# Nanobody design against a putative bacterial antitoxin

The target is the putative antitoxin component of a bacterial toxin-antitoxin system.

Target sequence: MTAEMQALISYRVEQADEALDSAQSLLERGNYRSVVNRAYYAMFYVVLALLAPMKQQTSRHAWVMTLFDRDFVKMGVFGKDFSRWLHEAFNLRQRSDYQELFTVPVEDAQTVLEHAQQFVAGVKTHITSQLSTSDAGD

Starting nanobody, numbered sequentially like the target: EVQLVESGGGLVQTGDSLRLSCAASGSGFELMTFAWFRQAPGKQRELVARVGFLDVTTYADFAKVRFTISRDTAKQTVYLQMSSLRPEDTAVYYCAVKFLGRSYWGQGTQVTVSS

Co-folded model of the target and the binder:
């Protein structure tokens, strides 16, 4: 693993962690639409960190979710819940960003944030294990 | 829930070295972002050093040469090694953690550097 790749992975994880921090603050302020937005982006950014070593650099949401499903969920690296949580958060974010009358109940915001926290933790744990295996000879 | 216990502060002379420790409880130590902050009397709390995911470190300009942050996962402890201490380093030093969107703070440990 090159220093440049490690820095990119760390940057994307930092983006995910900052998004979770924002989501938690927004939940405390009662801004539930924005919780959904930040929770989704936390999951999106940590998947970008996960995909960084694979040389498929893209910001297209649909492609990122396709690669995650194909290369990690279908391969058994992560359970189906992670795919479901990512897609549900994406769909809910789309509705809450673009539908003026759409409201997000506090319970839904709490659930999305909890899923995002588990998702980010699980993906970070996987990244750590992969890099430890890669660096065992160093 | 993360609990932080700081230790290692004290009174030292200019030029001395001192190592601060921050023991962290809870699972997920490798996923946490740790930082040391300091607050001198009458001043705002300021970042000293940070160690994040994959042990990537960041230092304030005043700390880059003289201070080193590190962590020991086996001991669940983060360190701040301070060298060539000066009277202007006198402050309460705080350990802080960010973990999955939540922040946790220690109680602080006093470092006093006499001339």

All structures and effects here come from computer predictions, and none has been confirmed by experiment.

## Round 1: L31V + F53Y + R102S

Against the starting nanobody, which is the template until a variant surpasses it, L31V + F53Y + R102S has a strongly negative predicted effect. In the template, L31 in CDR1 rests on the target's A121 and K124, while F53 in CDR2 lies against the target's V13, K124 and I127. R102 in CDR3 only grazes the surface. The variant has no reliable pose, so its contacts are unknown, but a shorter valine and an added hydroxyl may both fit this largely nonpolar patch poorly.

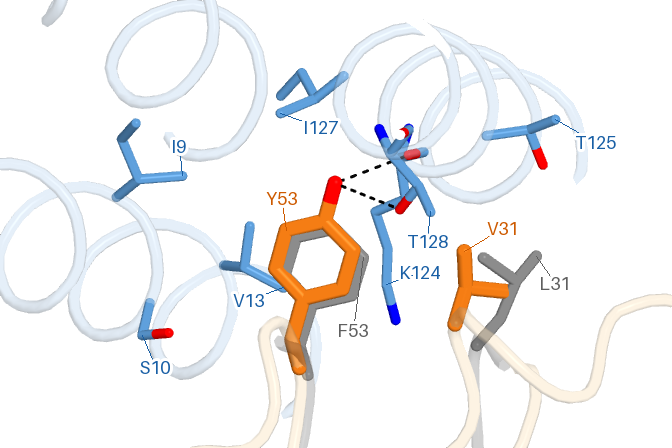
F53Y and L31V near the target's V13, K124 and I127, with old side chains in gray, new ones in orange and target residues in blue. Dashes in these pictures mark polar contacts in a single prediction; a bond that most other predictions lack is treated as absent in the text.

## Round 2: L31D + T33A

L31D + T33A underperforms in silico by a wide margin, and no dependable complex emerges. Aspartate might seem a natural partner for the target's K124, but it gives up the greasy surface that leucine lays against that residue and A121. T33, also in CDR1, only brushes the target's D17, which makes L31D the likelier cause.

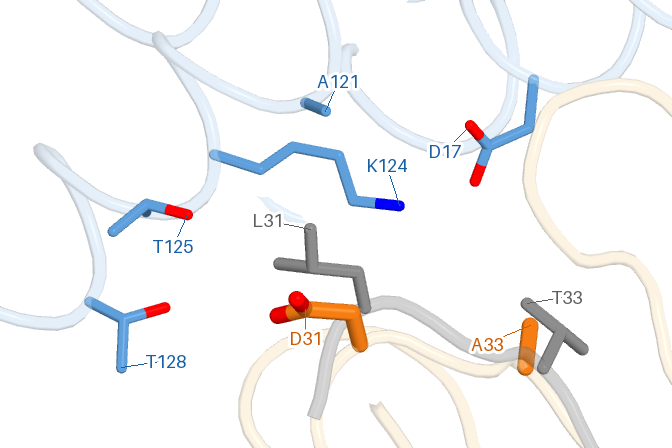
L31D and T33A with the target's D17, A121 and K124.

## Round 3: F53I + G101K

The F53I + G101K variant is expected to be a much weaker binder. Isoleucine keeps position 53 hydrophobic but lacks the broad ring that spans the target's V13, K124 and I127. G101 in CDR3 sits close to the target's L20, D21 and Q24, where a long side chain may not fit. Either could explain why the model cannot place the nanobody with confidence.

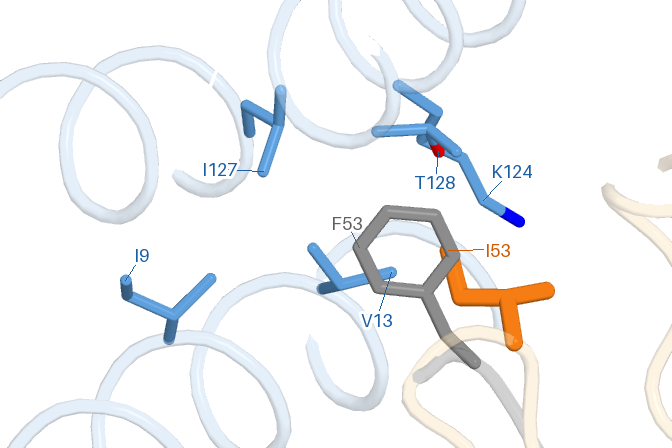
F53I, laid onto the earlier design's pose, beside the target's V13, K124 and I127.

## Round 4: G101K + S103R

For G101K + S103R, the predicted effect is strongly negative. Both CDR3 positions lightly touch the target's D21 in the template, so positive charges look chemically reasonable, yet the pose becomes uncertain. The loop may depend on glycine's small size or flexibility more than it profits from extra charge.

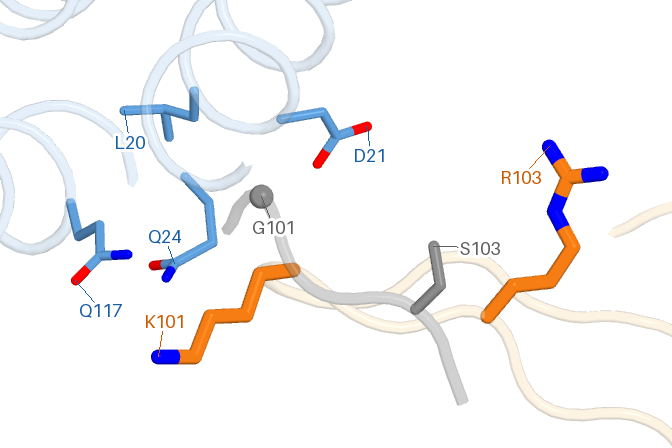
G101K and S103R near the target's L20, D21 and Q24.

## Round 5: F53D + L100T

F53D + L100T underperforms badly in silico, with no trustworthy pose. In the template, L100 in CDR3 contacts the target's L20, Q117 and A121, and its backbone hydrogen-bonds to Q117. Smaller, polar residues here and in place of the F53 ring probably strip hydrophobic contact from two loops at once.

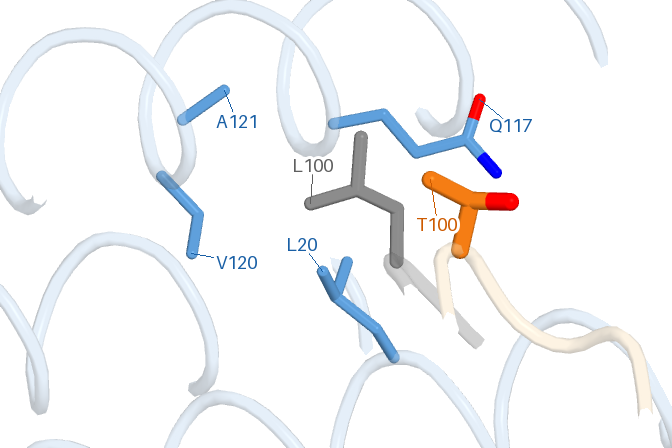
L100T, laid onto the earlier design's pose, with the target's L20, Q117 and A121.

## Round 6: L31V + F53S

With L31V + F53S, the nanobody is expected to be a far weaker binder. Both original side chains lean on the target's K124, and both replacements are shorter. The model finds no convincing arrangement, plausibly because valine and serine leave that part of the surface uncovered.

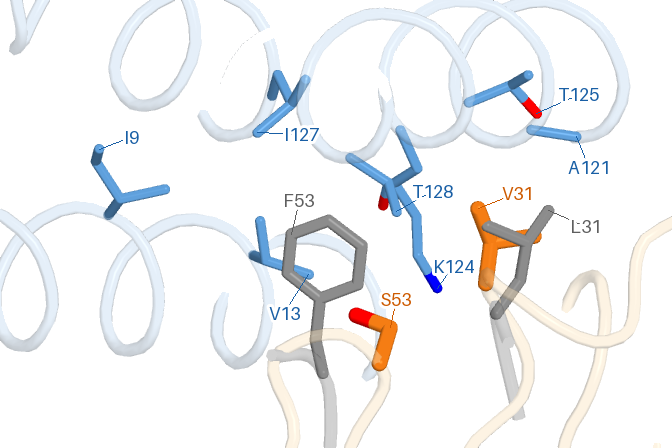
L31V and F53S with the target's V13, A121, K124 and I127.

## Round 7: T57K + K98R + R102H

T57K + K98R + R102H outperforms the template in silico and replaces it. In CDR3, K98 forms a salt bridge with the target's D21, whereas R98 bridges to both E14 and D21 and also rests against D21. Arginine's broad charged group is well suited to linking nearby carboxylates. H102 settles against the target's Q24, which R102 only skims. Position 57 in CDR2 has no lasting contact before or after. The CDR3 contacts offer a plausible explanation, though no single change can be credited.

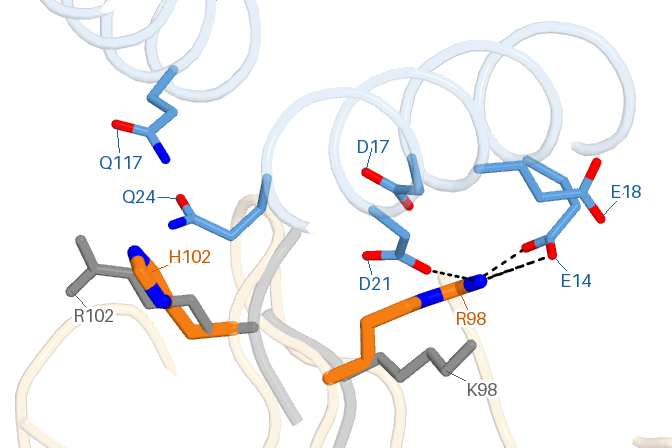
K98R and R102H facing the target's E14, D21 and Q24.

## Round 8: R50D + L100N

The predicted effect of R50D + L100N is strongly negative. R50 in CDR2 pairs with the target's E14, while aspartate makes no stable contact and brings a like charge toward that glutamate. N100 keeps the backbone hydrogen bond and side-by-side contact with the target's Q117 but loses L20 and A121. The backbone bond thus survives, and the cost probably lies in the reversed charge, the lost nonpolar contact, or both.

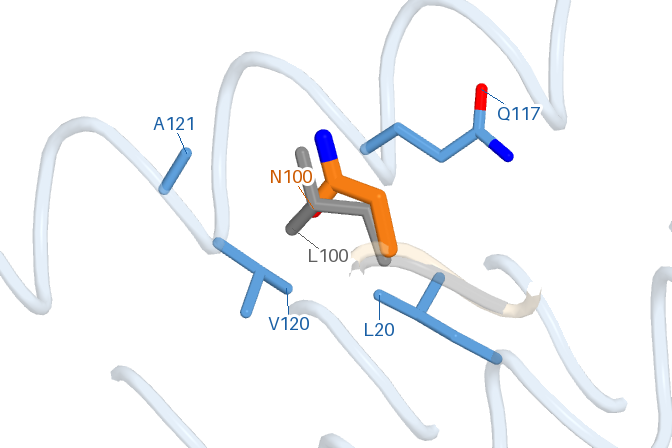
L100N with the target's L20, Q117 and A121.

## Round 9: L100I + G101P

L100I + G101P is expected to give a much weaker binder, and its placement on the target is unresolved. Isoleucine branches closer to the backbone than leucine, and proline restricts a position that glycine leaves flexible. Together they may distort the stretch of CDR3 that meets the target's L20, Q117 and A121.

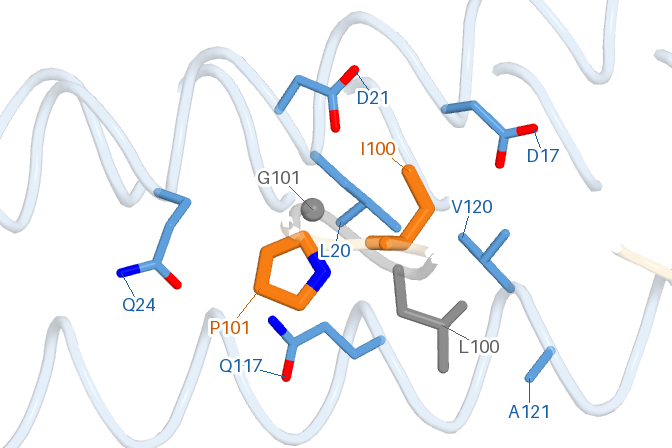
L100I and G101P near the target's L20, D21, Q117 and A121.

## Round 10: G52F + F99W

G52F + F99W has a positive predicted effect, and the variant becomes the template. Neither original residue holds a steady contact. Now F52 in CDR2 lies against the target's E14, and W99 in CDR3 reaches the target's A121. Elsewhere, the binder's L54 gains contact with the target's Q6, while L31 leaves A121 and R50 loses its salt bridge to E14. The larger rings appear to cover enough surface to offset those losses, although their separate shares are unknown.

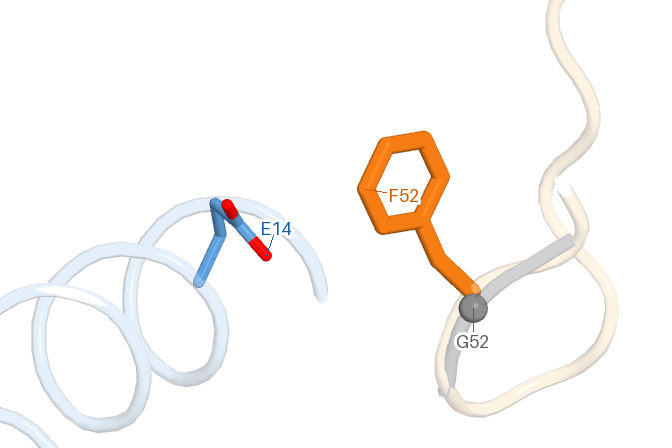
G52F beside the target's E14.

## Round 11: F53L + L100F

In silico, F53L + L100F underperforms severely and yields no credible pose. The template's F53 now touches the target's T128 as well as V13, K124 and I127, while L100 holds to the target's Q117. Swapping these residue types preserves hydrophobicity, so the result suggests that shape matters at one or both sites.

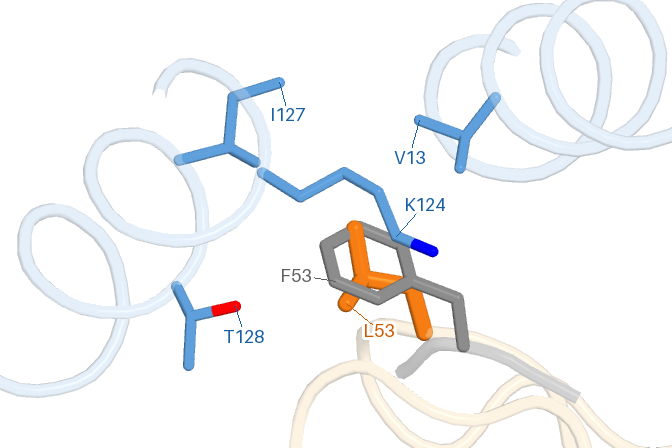
F53L among the target's V13, K124, I127 and T128.

## Round 12: L31I + V56G + G101L

A much weaker binder is expected from L31I + V56G + G101L. Isoleucine alters the branching of a residue that lies on the target's K124 and hydrogen-bonds to it through the backbone. Glycine removes the light touch of V56 in CDR2 on the target's S10, and leucine adds bulk at 101. With the pose in doubt, these possible causes cannot be separated.

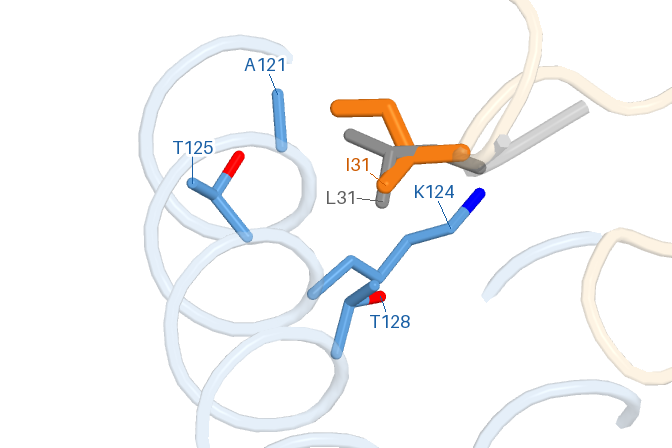
L31I with the target's A121, K124, T125 and T128.

## Round 13: L31N + L100I + G101E

L31N + L100I + G101E carries a large negative predicted effect, and no binding mode stands out. The changes replace the leucines that meet the target's K124 and Q117, and put an acid near the target's D21. Charge repulsion is possible, but variants with lysine, proline or leucine at 101 also fare poorly, so losing glycine is the simpler common explanation.

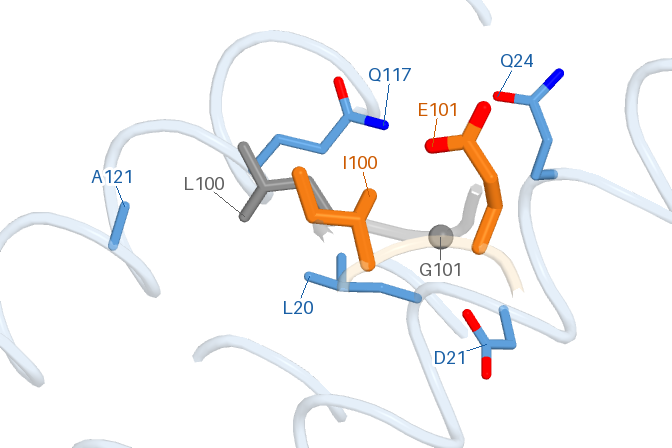
L100I and G101E near the target's L20, D21, Q24 and Q117.

## Round 14: L31D + F53W + L54M

The L31D + F53W + L54M variant underperforms heavily in silico. In the template, L54 in CDR2 nestles against the target's Q6, I9 and L131, with a backbone hydrogen bond to Q6. Methionine is more flexible, and tryptophan may be too large for the neighboring F53 site. However, the variant has no reliable pose and shares L31D with round 2, so it says little about either CDR2 change alone.

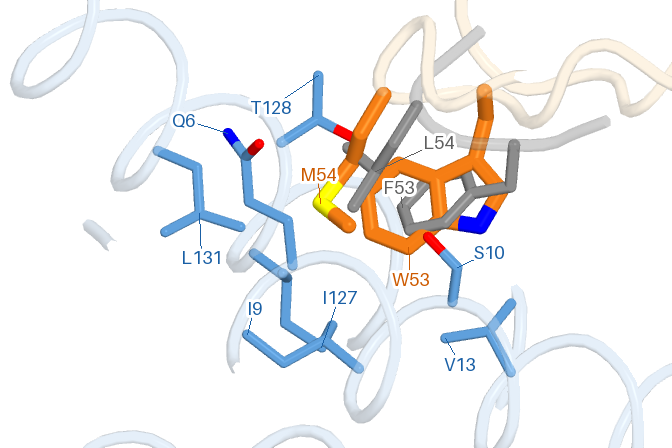
F53W and L54M with the target's Q6, I9, V13, I127 and L131.

## Round 15: G28D + M32K

G28D + M32K is expected to make a stronger binder and is carried forward as the template. Neither CDR1 position has a persistent target contact, before or after. The binder's L31 picks up the target's T125, while L54 loses its packing against the target's Q6. An indirect effect on loop shape is possible, but the contacts do not clearly explain the gain.

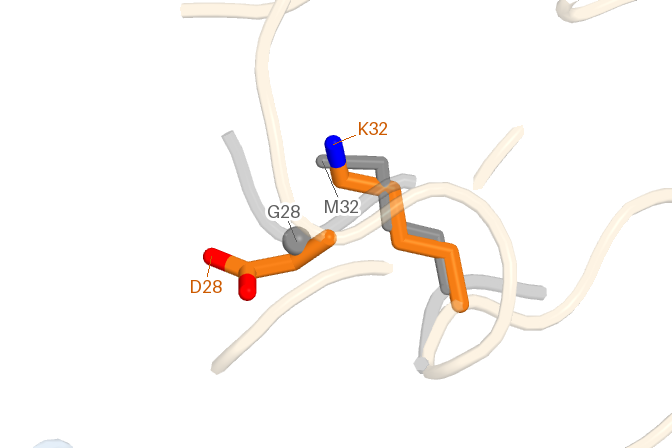
G28D and M32K, with no target residue close enough to be drawn.

## Round 16: F53K + V56F

For F53K + V56F, the predicted effect is sharply negative, and the complex is no longer well defined. The template's F53 fills its hydrophobic site and makes a backbone hydrogen bond to the target's S10, on which V56 also rests. Lysine trades the ring for a flexible, charged chain near the target's K124, and phenylalanine at 56 may crowd S10.

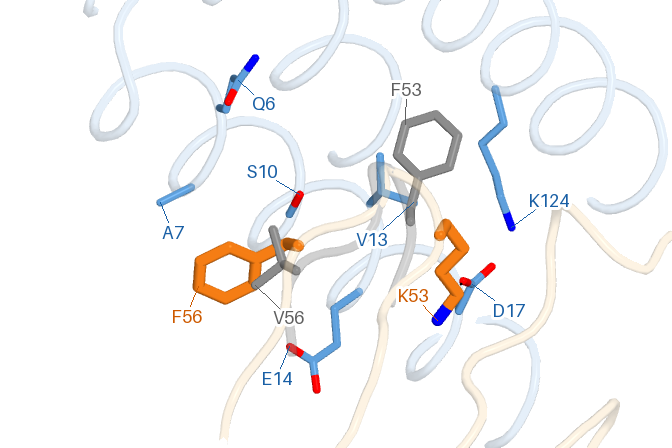
F53K and V56F with the target's S10, V13 and K124.

## Round 17: L31S + F52S + F53Y

L31S + F52S + F53Y underperforms in silico by a long way. The serines remove side chains that cover the target's K124 and T125 (from L31) and E14 (from F52), while tyrosine adds a polar group at the F53 site. The model offers no firm pose, which is consistent with losing nonpolar contact across both CDR1 and CDR2.

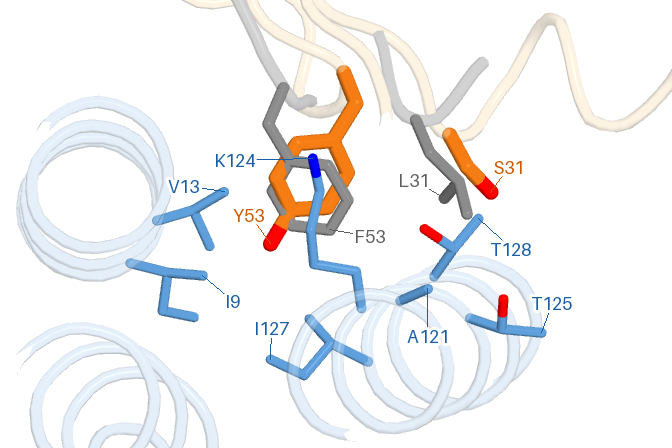
F53Y and L31S with the target's V13, K124, T125 and I127.

## Round 18: D28F + F52G + H102G

D28F + F52G + H102G is expected to be a weaker binder, so the template stays. Glycine at 52 gives up the contact with the target's E14, and glycine at 102 loses histidine's hydrogen bond and packing with the target's Q24. The binder's R98 also comes away from the target's D17. Position 28 stays clear of the target as either residue. These losses suggest that F52 and H102 are useful, without showing which matters more.

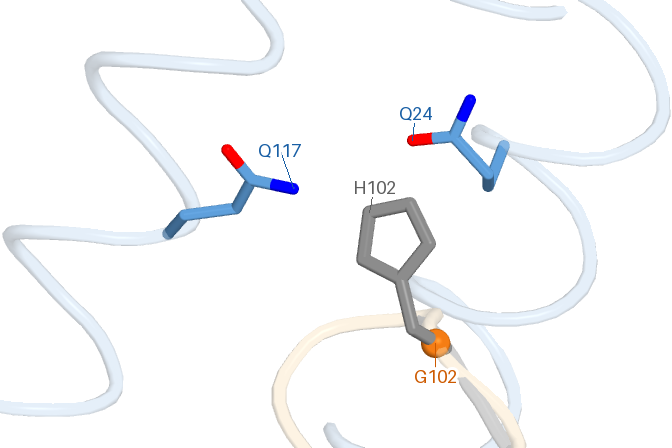
H102G near the target's Q24 and Q117.

## The resulting design

The best design is the round 15 template, which carries G28D + M32K + G52F + T57K + K98R + F99W + R102H. It far outperforms the starting nanobody in silico, and its interface is predicted with confidence.

Final sequence: EVQLVESGGGLVQTGDSLRLSCAASGSDFELKTFAWFRQAPGKQRELVARVFFLDVKTYADFAKVRFTISRDTAKQTVYLQMSSLRPEDTAVYYCAVRWLGHSYWGQGTQVTVSS

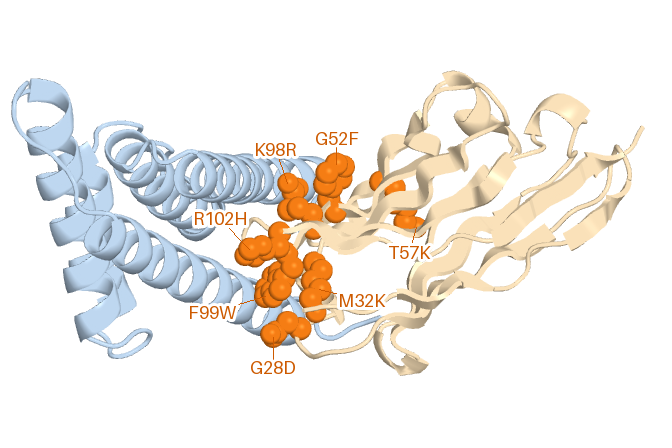
The whole final complex, with the target in pale blue, the binder in pale orange and side chains that differ from the start as orange spheres.

## What the target wants from a binder

The predictions favor hydrophobic side chains of specific shape against the target's helices. The binder's F53 covers the target's V13, K124, I127 and T128, flanked by L31 on K124 and T125, L54 on I9 and L131, and V56 on S10. In CDR3, L100 meets the target's Q117. The backbones of L31, F53 and L100 add hydrogen bonds to the target's K124, S10 and Q117, respectively.

Around this core, the favored design has arginine at 98 for the target's acidic E14, D17 and D21, and histidine at 102 to hydrogen-bond with the target's Q24. Aromatic rings at 52 and 99 cover the target's E14 and A121. D28, K32 and K57 accompany predicted gains but have no evident contact role.

Every variant that replaces the binder's L31, F53, L100 or G101 is predicted to be much weaker, even with similar residues, although none of these changes is tested alone. The predictions therefore favor keeping those residues, avoiding acids that face the target's acidic patch, and building new contacts from positions beside the core.